The target is a VOC family protein from Streptomyces.

Target sequence: MSILKTYARLYADSVEQALPLLQQLTGSAEPDLRFTDGEVELVGIGDFLLFAGPPEERAKHMHASATVVVADLDDLTETLIAGGAVITEAATPAPTGRYLYARHVGGPEVEYVEWTPDLVQRIISQ

Starting minibinder: GGRRRYADLDEDPELIVLFELYDEYREEAREIRERGRRTGDERRAARELREAAEDYEASADSFREWARRNR

Folding the sequences together gives this model.
């Protein structure tokens, strides 16, 4: 299985204001992922990935319409290129694994992420 | 435990260190890009960005390996 999880990206001023409705809509009492990246807090709940923080800071994340977690970023990259997508930000290490951005035919941009094995175990393989 | 677990990475001691290293790298990268724009020296900026990313990756990998051995 190449795709492990797909998040629709949402943006808000704070987690406190946004999370209660997301909990209600998804039926999930708890997020499956939560962390801070600079001044932006990221919260994964159900199929949503919430970016909460100051407008100027969260805006840096708004160029992509989705975050897709995959098992193997290198295999995915080959498939994307063969399908006509363009890698707009090359694979880059991060504390949670590696990520890249790609623009699909027609213009939409997506973040693709390969989580560390530990995160896959904690979030997916439970 | 019996419950599916969310991952609060801000409370994971190893990830706290990794995010500190990551923050330092991103600040350095921002400074390199800003200097490249001011000077117009795009080749130097590209080289320095690549070096900064490699340094971060090496530091992060070294820390992860140390953490595995010391758990």
């Amino acid at each position: 299985m190449s795709i492990l999880k797909t998040y629709a990206r949402l943006y808000a001023d704070s987690v406190e204001q946004a999370l209660p409705l997301l909990q209600q809509l998804t039926g999930s009492a708890e997020p499956d992922l939560r962390f801070t990246d600079g001044e932006v807090e990221l919260v994964g709940i159900g199929d949503f990935l919430l970016f909460a923080g100051p407008p100027e800071e969260r805006a840096k994340h708004m160029h992509a319409s989705a975050t897709v977690v995959v098992a193997d970023l290198d295999d995915l990259t080959e498939t994307l290129i063969a399908g006509g997508a363009v890698i707009t930000e090359a694979a880059t290490p991060a504390p949670t694994g590696r990520y890249l951005y790609a623009r699909h035919v027609g213009g939409p941009e997506v973040e693709y992420v390969e989580w560390t094995p530990d995160l896959v175990q904690r979030i997916i393989s439970q | 435990g019996g419950r599916r677990r969310y991952a609060d990475l801000d409370e994971d001691p190893e990830l706290i260190v990794l995010f500190e290293l990551y923050d330092e790298y991103r600040e350095e990268a921002r400074e390199i890009r800003e200097r490249g724009r001011r000077t117009g020296d795009e080749r130097r900026a590209a080289r320095e960005l690549r070096e900064a990313a490699e340094d971060y990756e090496a530091s992060a990998d070294s820390f992860r390996e140390w953490a595995r051995r010391n758990r």

All structures and binding effects described here are predicted by computation, and none has been measured.

The first candidate is p.Leu9Asp/p.Asp10Phe/p.Leu18Trp. In the binder's N-terminal loop, Leu9 lies against target Leu33, Phe35 and Leu119 and pairs backbones with Arg34, while Asp10 hydrogen-bonds to target Thr36. Leu18, in binder helix 1, touches target Pro95. Predicted affinity is far lower, so the starting design remains the incumbent. No reliable pose emerges; placing a charge among hydrophobic side chains is one plausible cause.

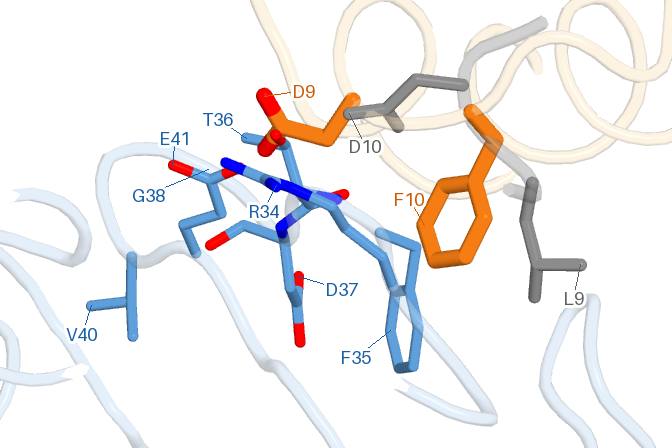
Mutations p.Leu9Asp/p.Asp10Phe overlaid on the earlier pose near target Arg34, Phe35 and Thr36, with old side chains gray, new ones orange and target residues blue. Only one of the repeated predictions is pictured each time, with dashes for its possible hydrogen bonds; the text counts only contacts that most of the models share.

In p.Ala7Gly/p.Leu15Ile/p.Tyr25Phe, the original Ala7 pairs backbones with target Asp32 and Arg34 and touches Ile123. In helix 1, Leu15 rests on target Pro95 and Tyr25 grazes target Thr92. The candidate ranks about level, and the incumbent stays. Gly7 keeps only the Arg34 pairing and both helix contacts fade, which suggests some tolerance at these positions.

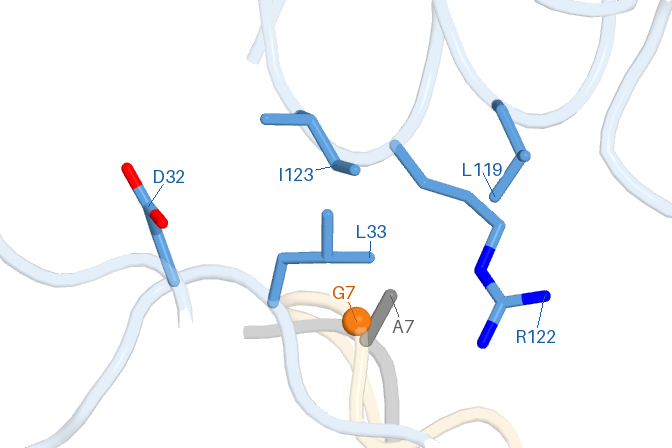
Mutation p.Ala7Gly beside target Asp32, Leu33 and Ile123.

Next, p.Arg3Lys/p.Leu9Asn/p.Phe19Gln alters Arg3, which skims target Glu30, Leu9 on the target strand, and Phe19, which spans target Phe35 and Pro95 from helix 1. It comes out far behind in the prediction, with no dependable pose. Making two hydrophobic contacts polar probably costs packing, though the mutations cannot be judged separately.

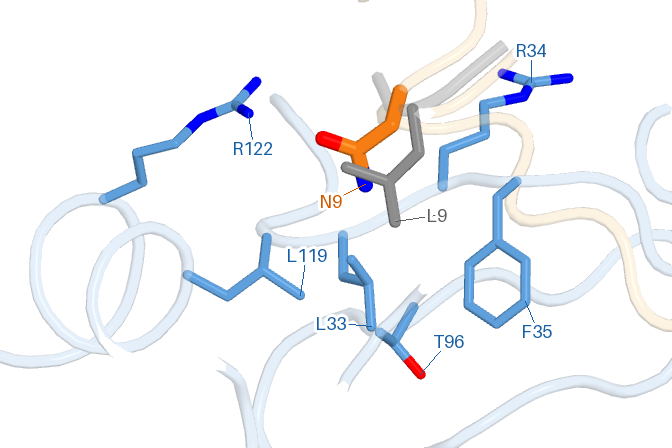
Mutation p.Leu9Asn overlaid on the earlier pose, near target Leu33, Phe35 and Leu119.

Candidate p.Arg5Pro/p.Tyr6Lys changes two loop neighbours. Arg5 only brushes target Asp32, Arg122 and Gln126, and Tyr6 leans on target Pro31 and Asp32. Predicted affinity is much higher, making this the incumbent. Pro5 nestles against target Pro31, Leu33 and Arg34. Lys6 forms a salt bridge with target Asp32, pairs backbones with Pro31 and Asp32, and reaches Glu30, Ile123 and Gln126. Proline may stiffen the loop while lysine complements an acidic patch.

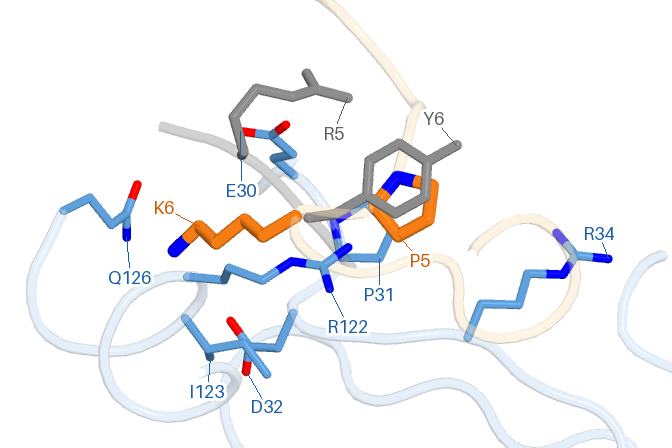
Mutations p.Arg5Pro/p.Tyr6Lys with target Pro31, Asp32, Arg34 and Ile123.

The single mutation p.Pro5Met replaces that proline on target Pro31, Leu33 and Arg34. It is expected to hurt and is dropped. Met5 merely grazes target Asp32 and Gln126, and binder Lys6 loses target Ile123 and Gln126. Hydrophobicity alone seems insufficient: the proline ring probably also positions its neighbour.

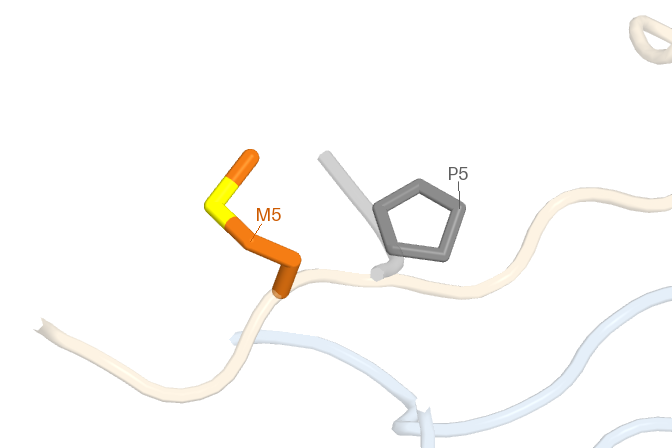
Mutation p.Pro5Met, with the old binder overlaid on the new pose and no target residue near enough to draw.

With p.Arg4Thr/p.Pro5Arg/p.Leu9Phe, the loop changes at Arg4, lightly touching target Glu30 and Pro31, at the same proline, and at Leu9, against target Phe35. The candidate ranks far lower and cannot be placed with confidence. Losing proline probably contributes, and phenylalanine may be too bulky at position 9.

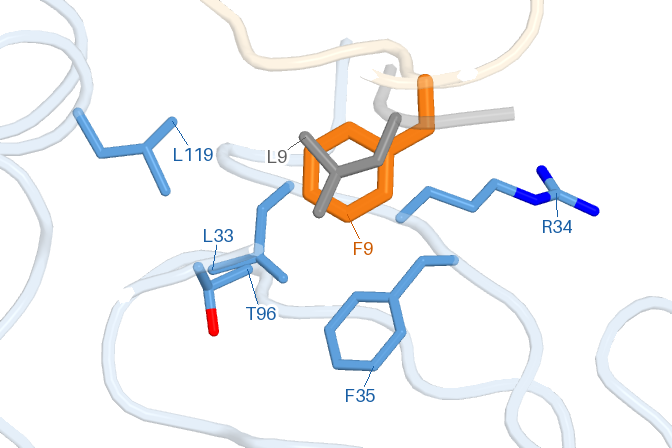
Mutation p.Leu9Phe among target Leu33, Phe35 and Leu119.

Candidate p.Arg3Leu/p.Glu57Ser replaces Arg3, now hydrogen-bonded to target Ser28, and Glu57, which meets target Pro93 from helix 2. It comes out ahead in the prediction, and both mutations are kept. Leu3 settles against target Leu19, Arg34 and Val43, while Ser57 scarcely reaches target Pro93. The new hydrophobic contact is the likelier explanation, although it is not tested alone.

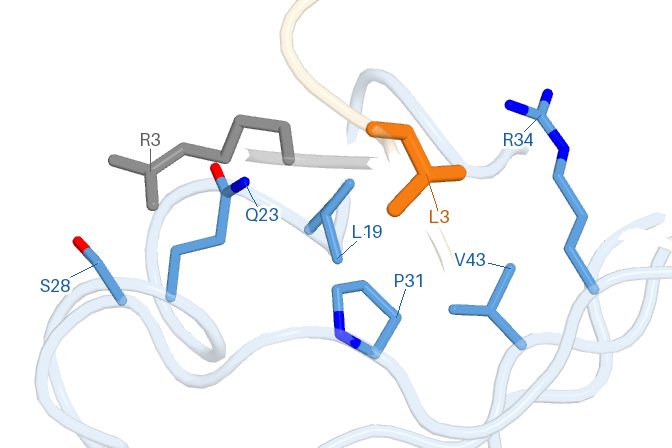
Mutation p.Arg3Leu near target Leu19, Ser28, Arg34 and Val43.

In p.Leu9Val/p.Asp10Pro/p.Phe19Trp, all three original residues touch target Phe35, and Asp10 also bonds to target Thr36. Predicted affinity is far lower than the incumbent's, and no trustworthy pose results. Proline lacks both a backbone NH and a polar side chain, so it may break the bonds to Thr36 as the other mutations reshape the packing.

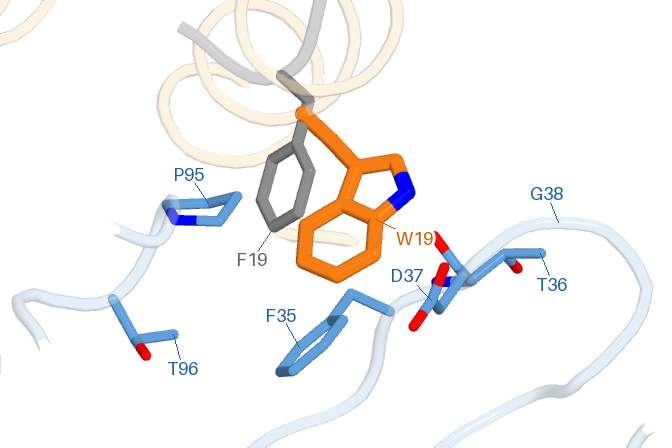
Mutation p.Phe19Trp beside target Phe35, Asp37 and Pro95.

Candidate p.Asp8His/p.Leu9Met/p.Asp10Glu changes Asp8, in faint contact with target Arg34 and Arg122, along with the two residues lining target Arg34 to Thr36. It ranks much lower. The binder shifts: Met9 moves to target Leu19 and Arg34, Glu10 has no stable partner, and Leu3 loses its patch. Even conservative changes here can apparently upset the loop's alignment.

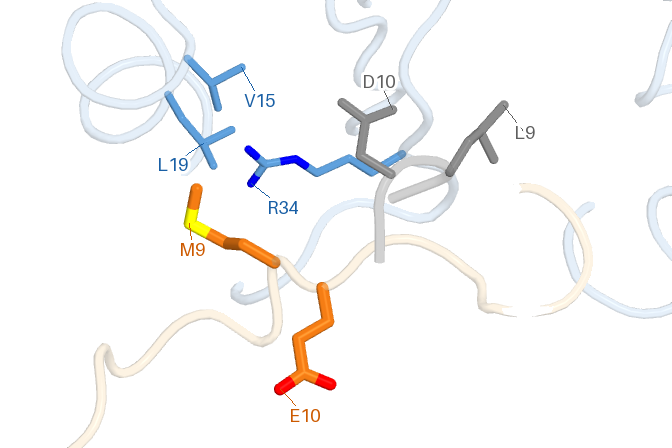
Mutations p.Leu9Met/p.Asp10Glu, with the old binder overlaid on the new pose near target Val15, Leu19 and Arg34.

The pair p.Ala7Glu/p.Tyr25Phe revisits Ala7, paired with the target strand, and Tyr25, at the edge of target Thr92. It comes out behind in the prediction. Glu7 gains a salt bridge to target Arg122, but Leu3 loses target Val43, Pro5 loses target Leu33, and Lys6 loses its backbone bond to target Asp32. The new charge pair may not repay a loosened loop.

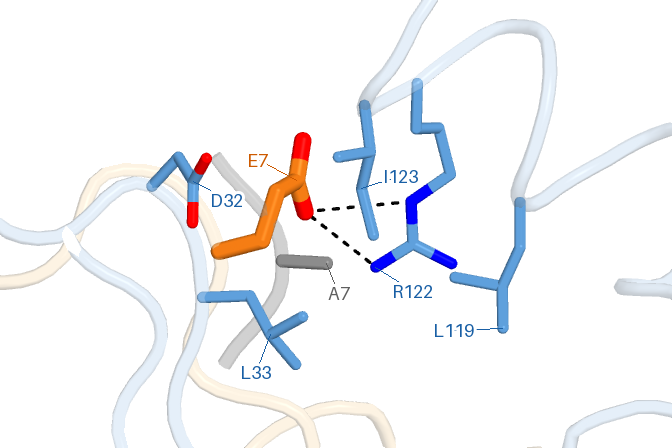
Mutation p.Ala7Glu with target Leu33, Arg122 and Ile123.

Mutation p.Ala29Arg lengthens a helix 1 residue that has no lasting target contact. Predicted affinity is essentially unchanged, and alanine stays. Arg29 hydrogen-bonds to target Tyr99, but the cost of ordering and desolvating a long side chain may cancel that gain.

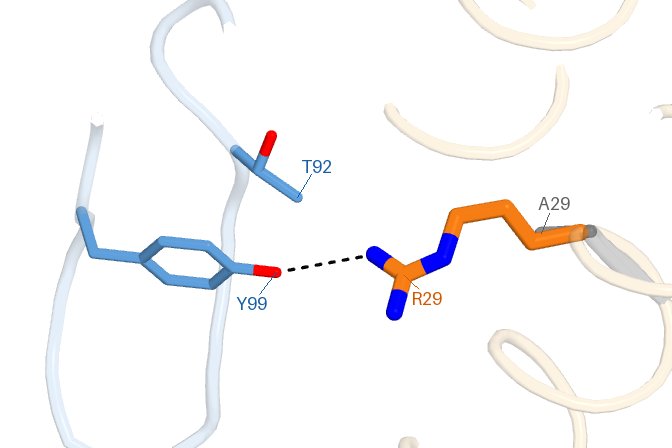
Mutation p.Ala29Arg near target Thr92 and Tyr99.

Mutation p.Ala53Met lengthens a helix 2 residue that only just reaches target Pro93. It is expected to help and joins the incumbent. Met53 lies across target Thr92 and Pro93, probably filling space that alanine leaves open.

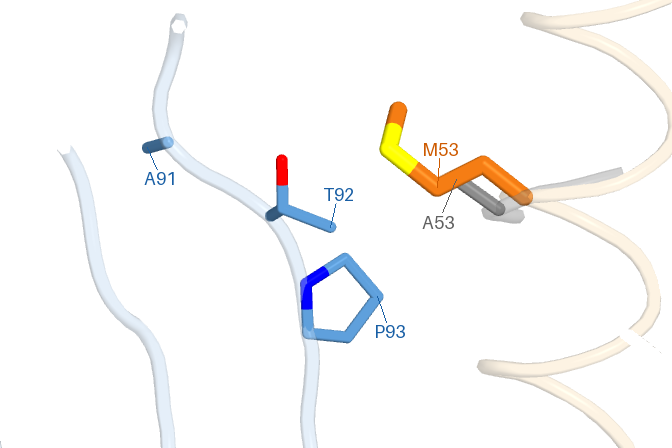
Mutation p.Ala53Met beside target Ala91, Thr92 and Pro93.

In p.Gly1Asn/p.Leu15Phe/p.Tyr56Phe, the original Gly1 has no steady partner, Leu15 touches target Pro95, and Tyr56 in helix 2 covers target Pro93 and Ala94. This candidate ranks higher and becomes the incumbent. Phe15 spans target Pro95 and Leu119, while Asn1 stays free and Phe56 keeps the same partners. The wider reach of Phe15 plausibly outweighs some lost loop contacts, but its effect is not isolated.

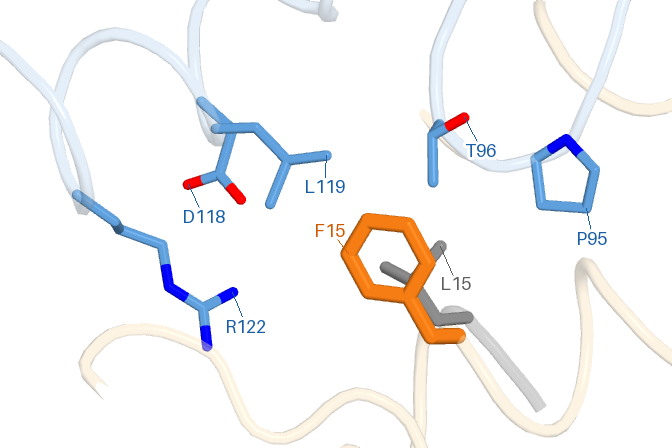
Mutation p.Leu15Phe with target Pro95, Thr96 and Leu119.

Candidate p.Asp8Pro/p.Phe15His/p.Leu18Asn replaces Asp8, now salt-bridged to target Arg34, and two helix 1 residues on target Pro95. Predicted affinity is much lower. Pro8 touches Arg34 without the charge pairing, His15 loses steady contact, and Asn18 still meets Pro95. A lost salt bridge and a more polar helix face could both contribute.

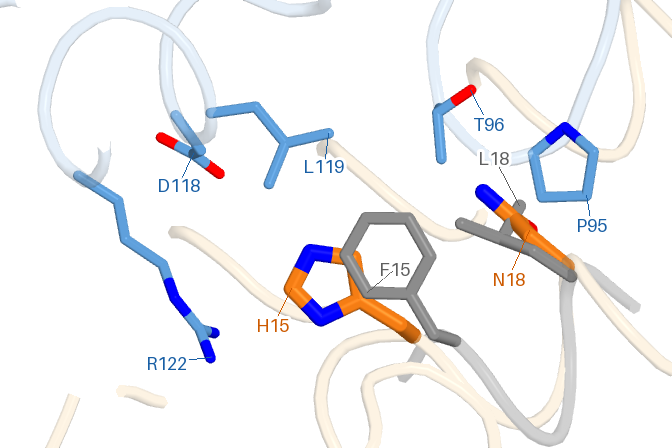
Mutations p.Phe15His/p.Leu18Asn near target Pro95 and Leu119.

The pair p.Asp8Glu/p.Asp10His changes two aspartates that both form salt bridges with target Arg34 in the incumbent. It ranks lower. Neither bridge survives, and His10 keeps the bond to the backbone of target Thr36 but not to its side chain. Since glutamate retains the charge, geometry seems to matter too.

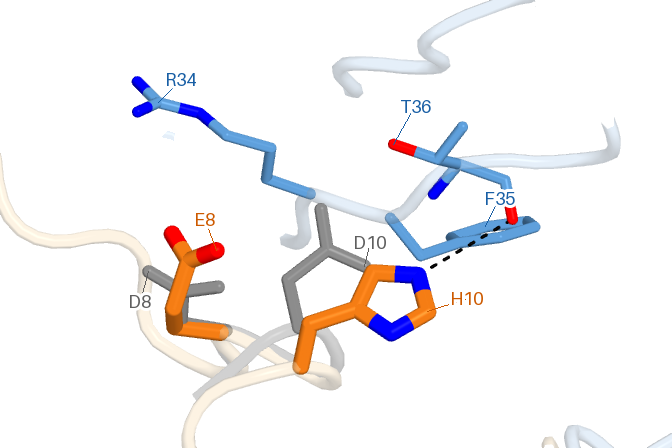
Mutations p.Asp8Glu/p.Asp10His along target Arg34, Phe35 and Thr36.

Candidate p.Lys6Tyr/p.Asp12Ser/p.Phe19Trp replaces Lys6 and Asp12, salt-bridged to target Asp32 and Arg122 respectively, and Phe19, on target Phe35 and Pro95. It comes out behind in the prediction. Both bridges vanish and binder Leu3 and Pro5 lose packing, while Trp19 keeps the old partners and adds target Asp37. The loop changes therefore look the likelier cause.

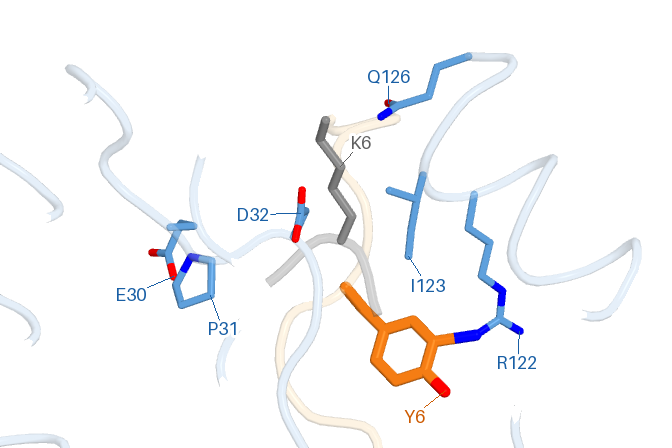
Mutation p.Lys6Tyr near target Asp32, Arg122 and Ile123.

The best design overall carries p.Gly1Asn/p.Arg3Leu/p.Arg5Pro/p.Tyr6Lys/p.Leu15Phe/p.Ala53Met/p.Tyr56Phe/p.Glu57Ser. Its predicted affinity is far higher than the starting design's, and its interface is modelled with confidence.

Final sequence: NGLRPKADLDEDPEFIVLFELYDEYREEAREIRERGRRTGDERRAARELREAMEDFSASADSFREWARRNR

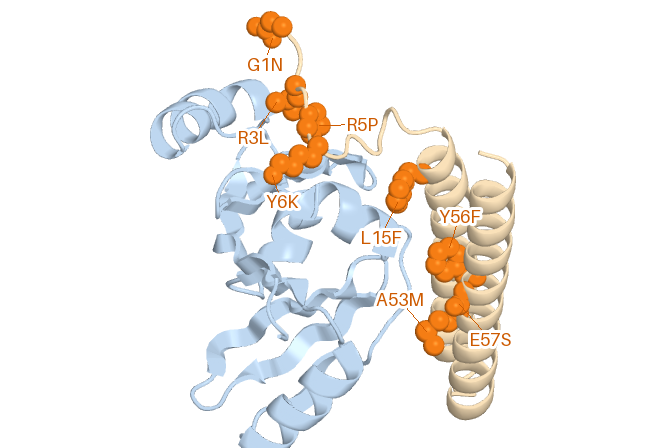
The whole final complex, with the target pale blue, the binder pale orange and the side chains that differ from the start as orange spheres.

Against this target, the predictions favor a binder loop that pairs backbones with the target from Pro31 to Arg34. The preferred loop has leucine at 3 for target Leu19 and Val43, proline at 5, lysine at 6 for target Asp32, and a small residue at 7. Binder Leu9 covers target Leu33 and Phe35, aspartates at 8 and 10 engage target Arg34, with Asp10 also bonding to target Thr36, and Asp12 meets target Arg122.

They also favor a hydrophobic helical face around the target loop from Thr92 to Pro95: aromatic rings at binder positions 15, 19, 22 and 56, leucine at 18 and methionine at 53.

The predictions argue against replacing binder Pro5, making that helical face polar, or adding a salt bridge at the expense of loop packing. Binder Leu9 and Asp10 deserve particular care: every candidate that changes either ranks lower, and far lower whenever Leu9 is involved, although neither is ever mutated alone.